Engineer: The binder, an antibody Fv, covers a helix near the target's N-terminus, the loops and strand beside it, and helical residues further along the chain. The target is a Gp49 family protein from Pasteurella, possibly one domain of it.

Target: MKNYLTKEYLESLVVKTEYHRLTQSLTVCVLTLKNGFEVLGQSAVADPNNYNQEIGENIAYEDAFGKIWQLEGYFLKTKISKNQ

Starting binder: VH: EVQLQESGPSLVKPSQTLSLTCSVTGDSVTSGSWSWIRKFPGNKLEYMGYIIPAGNVFYHPSLKSRISITRDTSKNQYYLQLNSVTTEDTATYYCASTSRAVWGAGTTVTVSS VL: DIVLTQSPATLSVTPGDSVSLSCRASQSVGIELHWYQQKSHESPRLLIKYISESVSGIPSRFSGSGSGTDFTLSINSVETEDFGMYFCQQDWKNPRTFGGGTKLEIK

Computed backbone of the complex, before any changes:
């Protein structure tokens, strides 16, 4: 077991990516992880005329992915603390 | 042991589409991240993009309007398609798994009339 | 984009010299900084991963250090087989990027 996280490891945990345009301004990304947990990310523009699907999806993905770092960081810390 | 091999044309005319194939052996194309990287004359490297196990693709922004990376699980291959090429796309193209430190031998593509 | 600036662009040395190659990132890259060697007519070869982690089959004279935005590849007692191009590369943010390279050449 490594005592640190890498981006490639976290990318390997994602088994499904979904995008949903919930309003004219709002894109949501749902990442489903190997254990079935779902993580939500979002992107919004102030003016709907500035909406770009591809940019919005990328931002929403990165928002969701950032939360995986926190979740896995907490999990790793918990595992290390139990193995002392 | 993982091995990668590029295949495709060595000469493409300007404005046409460059299509390259990477054949993967020793691992599943769906179990890792797989990349396309090119080296220009003058020894500059560009990370063109990559595909992750979930199927998401990530492209260099300068190529985003012209590039496509896809895979075929039944053939265990992944592909590069680069549209509307110019002489500035002349380079040696590599497929790679950078995390596994495995690279193809590279294929030189010249864009010329 | 995270820009990786390598210096010097060219480094001329005599075999047996010890050298340091610099890579400066335009923003933090966490631990996702790797070093590659590329000799003429060869594919890039990974030397150091995650700033300082050794790679199997790479001579111990290669080592990496740094943190945040400033990174160094060190070559202790350069050998004739070490001449070629050296690149740093980051995976922290998309797009993934390479540095512009340092050419290590014989004096």
């Amino acid at each position: 077991m490594k005592n640190y996280l890498t981006k490639e490891y976290l990318e390997s945990l994602v088994v499904k990516t979904e995008y949903h345009r919930l309003t004219q301004s709002l894109t949501v990304c749902v990442l489903t992880l190997k254990n079935g947990f779902e993580v939500l990310g979002q992107s919004a523009v102030a003016d709907p005329n500035n909406y770009n699907q591809e940019i919005g999806e990328n931002i929403a993905y990165e928002d969701a992915f950032g939360k995986i770092w926190q979740l896995e960081g907490y999990f790793l810390k918990t595992k290390i603390s139990k193995n002392q | 042991e993982v091995q990668l091999q590029e295949s495709g044309p060595s000469l493409v005319k300007p404005s046409q589409t460059l299509s390259l194939t990477c054949s993967v052996t020793g691992d599943s194309v769906t179990s890792g991240s797989w990349s396309w990287i090119r080296k220009f004359p003058g020894n500059k490297l560009e990370y063109m993009g990559y595909i992750i196990p979930a199927g998401n693709v990530f492209y260099h922004p300068s190529l985003k309007s012209r590039i496509s990376i896809t895979r075929d699980t039944s053939k265990n291959q992944y592909y590069l398609q680069l549209n509307s090429v110019t002489t500035e796309d002349t380079a040696t193209y590599y497929c790679a798994s950078t995390s596994r430190a495995v690279w193809g031998a590279g294929t030189t593509v010249t864009v010329s009339s | 984009d995270i820009v990786l600036t390598q210096s010097p662009a060219t480094l001329s040395v005599t075999p047996g010299d010890s050298v340091s190659l610099s890579c400066r990132a335009s923003q933090s890259v966490g631990i996702e900084l790797h070093w590659y060697q590329q000799k003429s007519h060869e594919s890039p070869r990974l030397l150091i991963k995650y700033i300082s982690e050794s790679v199997s089959g790479i001579p111990s004279r290669f080592s990496g250090s740094g943190s945040g935005t400033d990174f160094t590849l060190s070559i202790n007692s350069v050998e004739t087989e070490d001449f070629g191009m050296y690149f740093c590369q980051q995976d922290w943010k998309n797009p993934r990027t390479f540095g512009g390279g340092t050419k290590l050449e014989i004096k």

Numbering runs sequentially along each chain, with no antibody scheme. How does the binder sit?

Analyst: All structures and outcomes here are computed, and none is measured. VH CDR-H2 lies over target E11, V14, V15, T17 and Y61, while CDR-H3 reaches E8. VL meets target Y4, T6, K7, E11 and W69.

Engineer: What does VH Y50A do?

Analyst: It is predicted to bind far more weakly. This CDR-H2 tyrosine rests against target E11 and hydrogen-bonds to it. Alanine has neither ring nor hydroxyl, which may be why no reliable binding arrangement emerges.

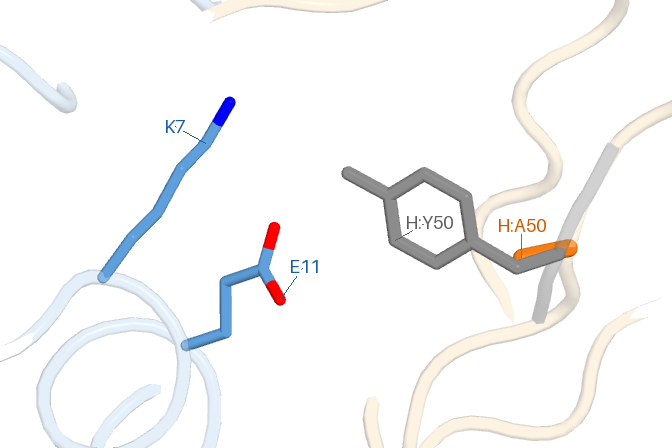
VH Y50A overlaid on the parent pose near target K7 and E11, with the old side chain gray, the new one orange and target residues blue. Throughout, dashed lines are the polar contacts of just the one model drawn; only those that persist from model to model count as bonds in the text.

Engineer: And VH I52L and A54E with VL W92F and N94T?

Analyst: Predicted binding is greatly reduced. In the parent, VH I52 touches target E11, and VH A54 touches V14 and V15. VL W92 leans on target W69, while VL N94 only grazes the surface. A charge beside two valines could be costly, but the variant's placement is uncertain and no mutation is isolated.

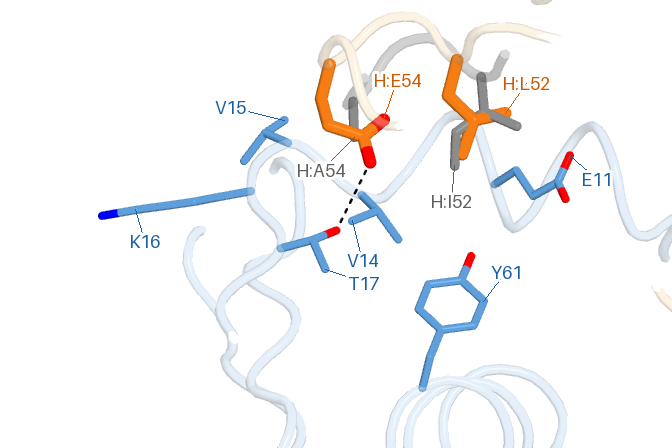
VH A54E and I52L with target E11, V14, V15, K16, T17 and Y61.

Engineer: How about VH S33G, N56G and R100G with VL I31L?

Analyst: The calculation strongly disfavors them and settles on no pose. Glycine removes the VH N56 amide that bonds to target T17, along with faint contacts from VH S33 and R100. Three glycines might also loosen the loops, and leucine reshapes the VL side chain facing target Y4.

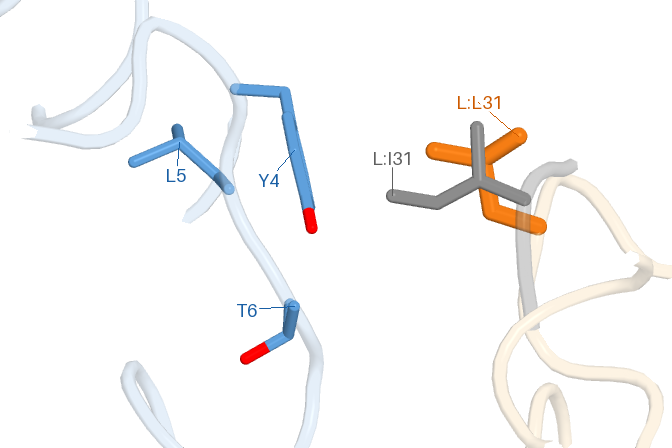
VL I31L beside target Y4, L5 and T6.

Engineer: What about VH A54R and N56D with VL D91N and R96F?

Analyst: That set is expected to hurt badly. VL R96 forms a salt bridge with target E11, which phenylalanine cannot do, and the VH mutations put charges where the parent meets target V14, V15 and T17. Without a dependable structure, these remain possible causes.

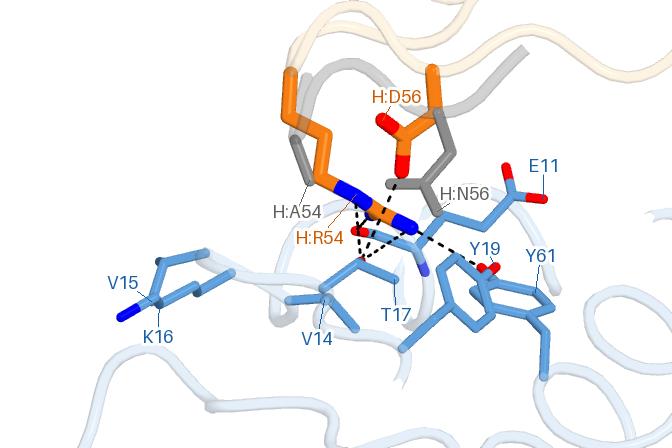
VH A54R and N56D near target V14, V15, K16, T17 and Y19.

Engineer: Next is VH Y50R and I52F with VL I31L and E53D.

Analyst: It is predicted to bind much worse, with no trustworthy pose. Both original VH residues lie against target E11, and both VL residues contact target Y4. Arginine could in principle pair with the glutamate, but charge matching does not rescue this combination.

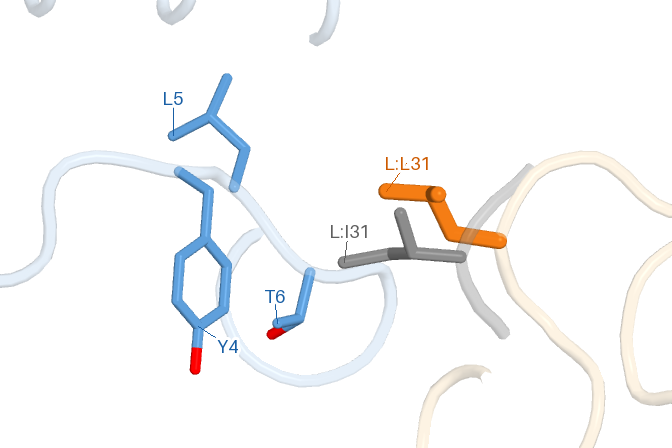
VL I31L overlaid on the parent pose near target Y4, L5 and T6.

Engineer: And VH Y50S and S99Y with VL I31H and E32Q?

Analyst: Predicted binding is sharply reduced, so the starting design remains the parent sequence. Serine is probably too short to replace VH Y50 against target E11. The other mutations alter residues touching target E8, Y4 and the K7 backbone, and the geometry is too uncertain to apportion blame.

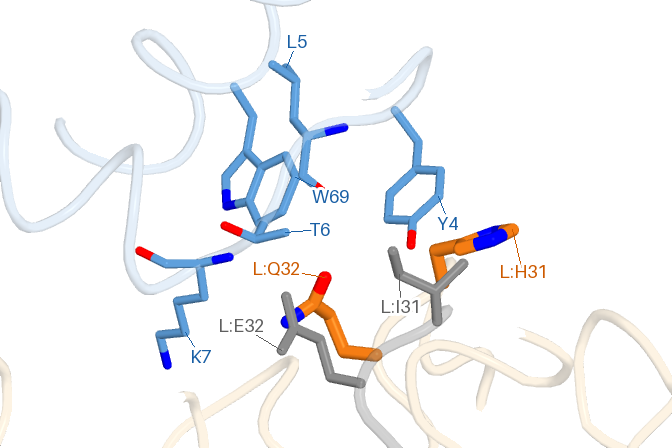
VL E32Q and I31H with target Y4, L5, T6, K7 and W69.

Engineer: What happens with VH V57T and S99Y plus VL H34N and Y50D?

Analyst: This variant is predicted to bind more tightly and becomes the parent sequence. In CDR-H3, VH S99 contacts only target E8, whereas tyrosine lies against E8 and Y9, with a backbone hydrogen bond to E8. In CDR-L2, VL Y50D trades contact with target T6 for packing and a hydrogen bond to Y4. VH 57 and VL 34 make no lasting contact before or after.

Elsewhere, VH P53 gains contact with target V15, and VH A54 touches K16 and bonds backbone to backbone with V14. VH K64 stops packing against target E54, and VL E53 loses its bond to Y4. Broader coverage plausibly helps, but no single mutation can take the credit.

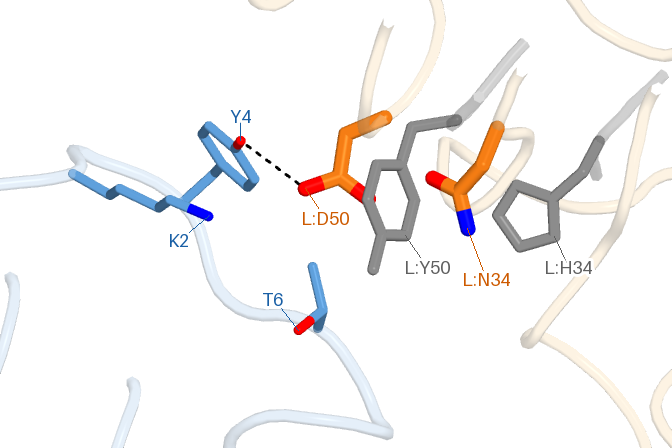
VL Y50D and H34N with target K2, Y4 and T6.

Engineer: How does VH P53L fare?

Analyst: It is expected to hurt. The CDR-H2 proline sits against target S12 and V15, while leucine keeps only V15. Hydrogen bonds from VH A54, N56 and T98 to target V14, Y19 and E8, respectively, also disappear, suggesting that proline's rigid ring holds the loop in a useful shape.

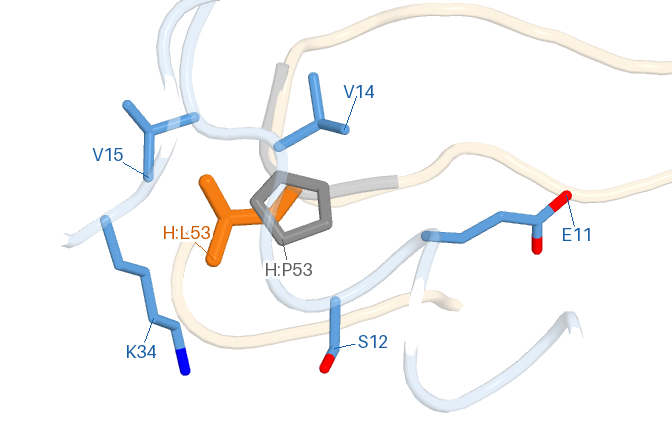
VH P53L among target E11, S12, V14, V15 and K34.

Engineer: And VH S31T?

Analyst: The calculation favors it, so it joins the parent sequence. Neither serine nor threonine at this CDR-H1 position touches the target consistently, so the contacts do not explain the gain.

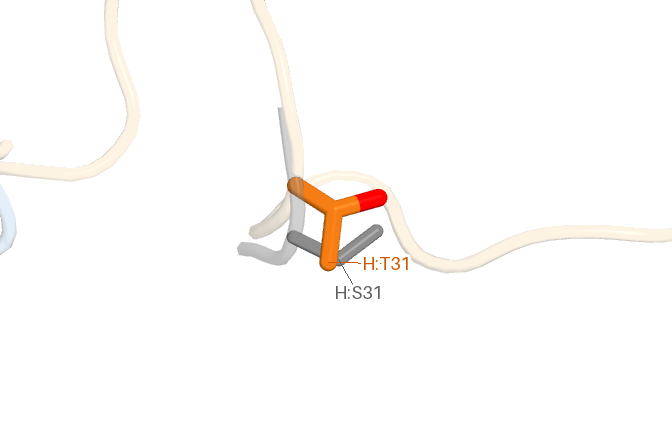
VH S31T, with no target residue near enough to draw.

Engineer: What does VL D91T do?

Analyst: Predicted binding is improved, and the mutation is carried forward. The CDR-L3 aspartate sits close to target E8, setting two negative charges together. Neutral threonine only brushes K7 and E8, so the benefit probably comes from relieving repulsion.

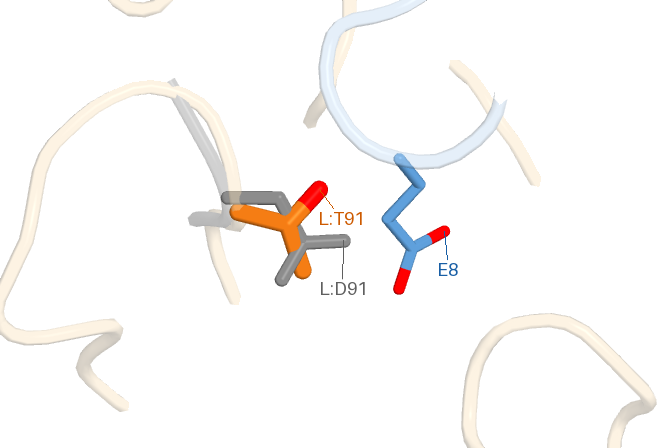
VL D91T beside target E8.

Engineer: How about VH Y99M?

Analyst: Predicted binding is essentially unchanged, and tyrosine stays. Methionine covers the same target residues, E8, Y9 and S12, so an aromatic ring seems unnecessary. VH I52 loses contact with target E11 and VH N56 its bond to Y19, without evident net cost.

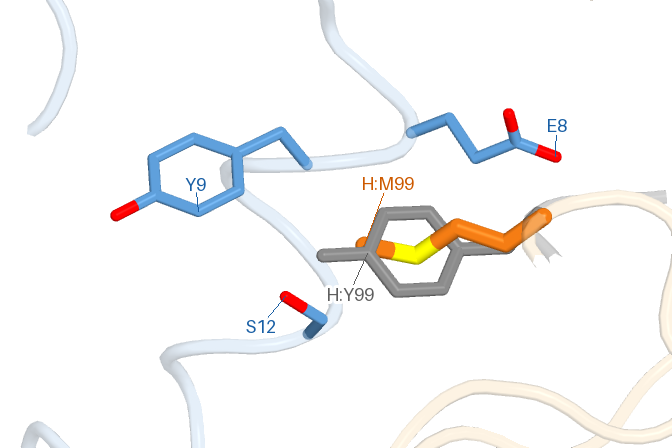
VH Y99M with target E8, Y9 and S12.

Engineer: The next trial combines VH P53E, N56Q and Y99F with VL R96F.

Analyst: It is predicted to bind far more weakly and cannot be placed reliably. VL R96 pairs with both target E8 and E11 in the parent, and phenylalanine removes that charge. Replacing the VH proline and lengthening the amide that bonds to target T17 and Y19 may add to the cost.

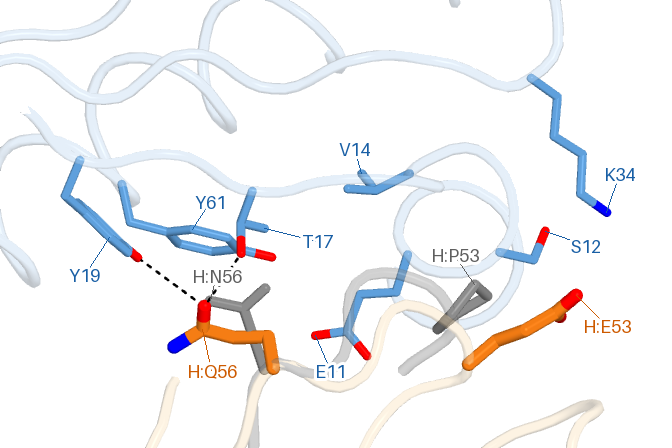
VH N56Q and P53E near target S12, V14, T17 and Y19.

Engineer: And VH Y99I with VL E32S, E53V and T91Q?

Analyst: These are strongly disfavored, and the binder adopts a different pose. VH 99 leaves target E8, Y9 and S12 for Q53 and E54, and VL Q91 bonds to target Q53. VL 32 loses target T6 and K7, and VL 53 loses the bond to Y4 that it makes in the current parent. The new contacts apparently do not compensate.

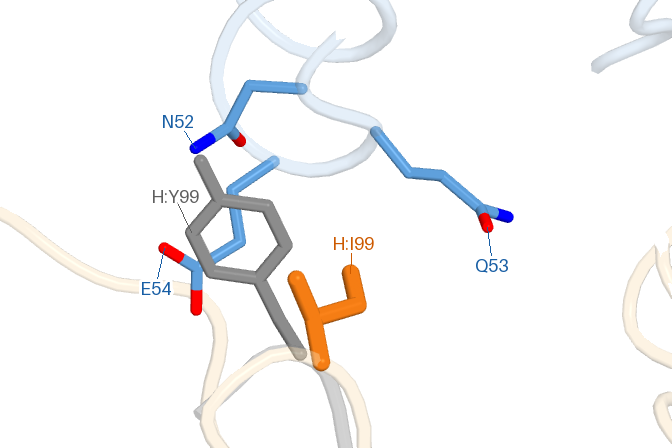
VH Y99I near target N52, Q53 and E54, with the parent binder overlaid on the new pose.

Engineer: What about VH N56H alone?

Analyst: It is predicted to bind much worse. Asparagine rests on target T17 and hydrogen-bonds to T17 and Y19, whereas histidine lies against Y61 and makes neither bond. The small amide appears to fit these two hydroxyl-bearing residues better than a ring does.

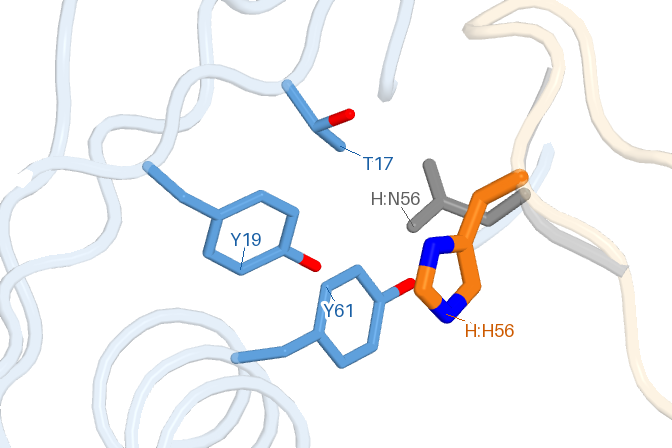
VH N56H with target T17, Y19 and Y61.

Engineer: And VL N94E?

Analyst: Predicted binding is reduced. The CDR-L3 asparagine only skims target K7. Glutamate gains a salt bridge with that lysine but also approaches target E11, and the repulsion may outweigh the attraction.

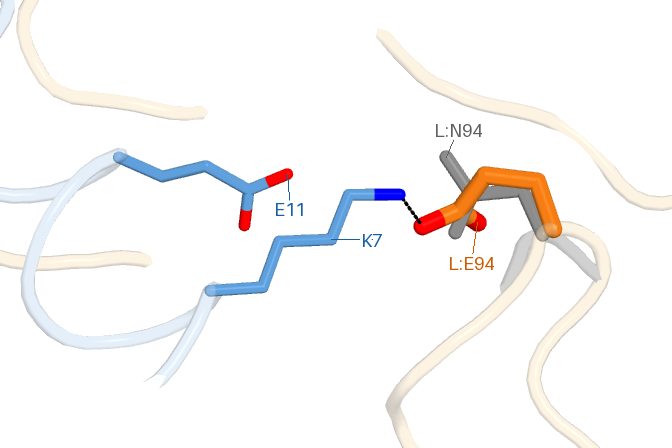
VL N94E with target K7 and E11.

Engineer: Which design comes out best overall?

Analyst: The one carrying VH S31T, V57T and S99Y with VL H34N, Y50D and D91T. It is predicted to bind far better than the start, with a confidently modelled interface.

Final binder: VH: EVQLQESGPSLVKPSQTLSLTCSVTGDSVTTGSWSWIRKFPGNKLEYMGYIIPAGNTFYHPSLKSRISITRDTSKNQYYLQLNSVTTEDTATYYCASTYRAVWGAGTTVTVSS VL: DIVLTQSPATLSVTPGDSVSLSCRASQSVGIELNWYQQKSHESPRLLIKDISESVSGIPSRFSGSGSGTDFTLSINSVETEDFGMYFCQQTWKNPRTFGGGTKLEIK

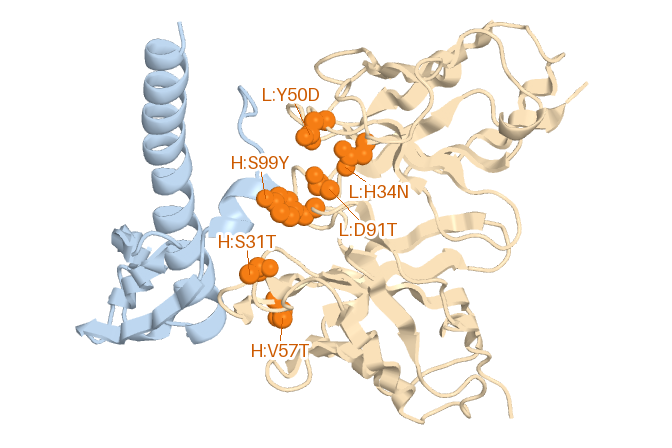
The final complex, with the target pale blue, the binder pale orange and side chains that differ from the start as orange spheres.

Engineer: So what does this target want from a binder?

Analyst: The predictions favor positive charges and hydrogen-bond donors around target E8 and E11. VL R96 pairs with both, VL K49 and VH T98 engage E8, and VH Y50 bonds to E11. Nearby, VL 91 and 94 do better neutral than acidic.

They also favor keeping VH P53 and a small A54 against target V14 and V15, and the VH N56 amide at T17 and Y19. Either tyrosine or methionine at VH 99 covers the helix. VL D50 and E53 bond to target Y4, VL E32 holds the K7 backbone, and the rings of VH F58 and VL W92 meet target Y61 and W69, though these are not tested singly. The clearest things to avoid are cutting back VH Y50, replacing VH N56 with histidine, and bringing acids close to target E8 and E11.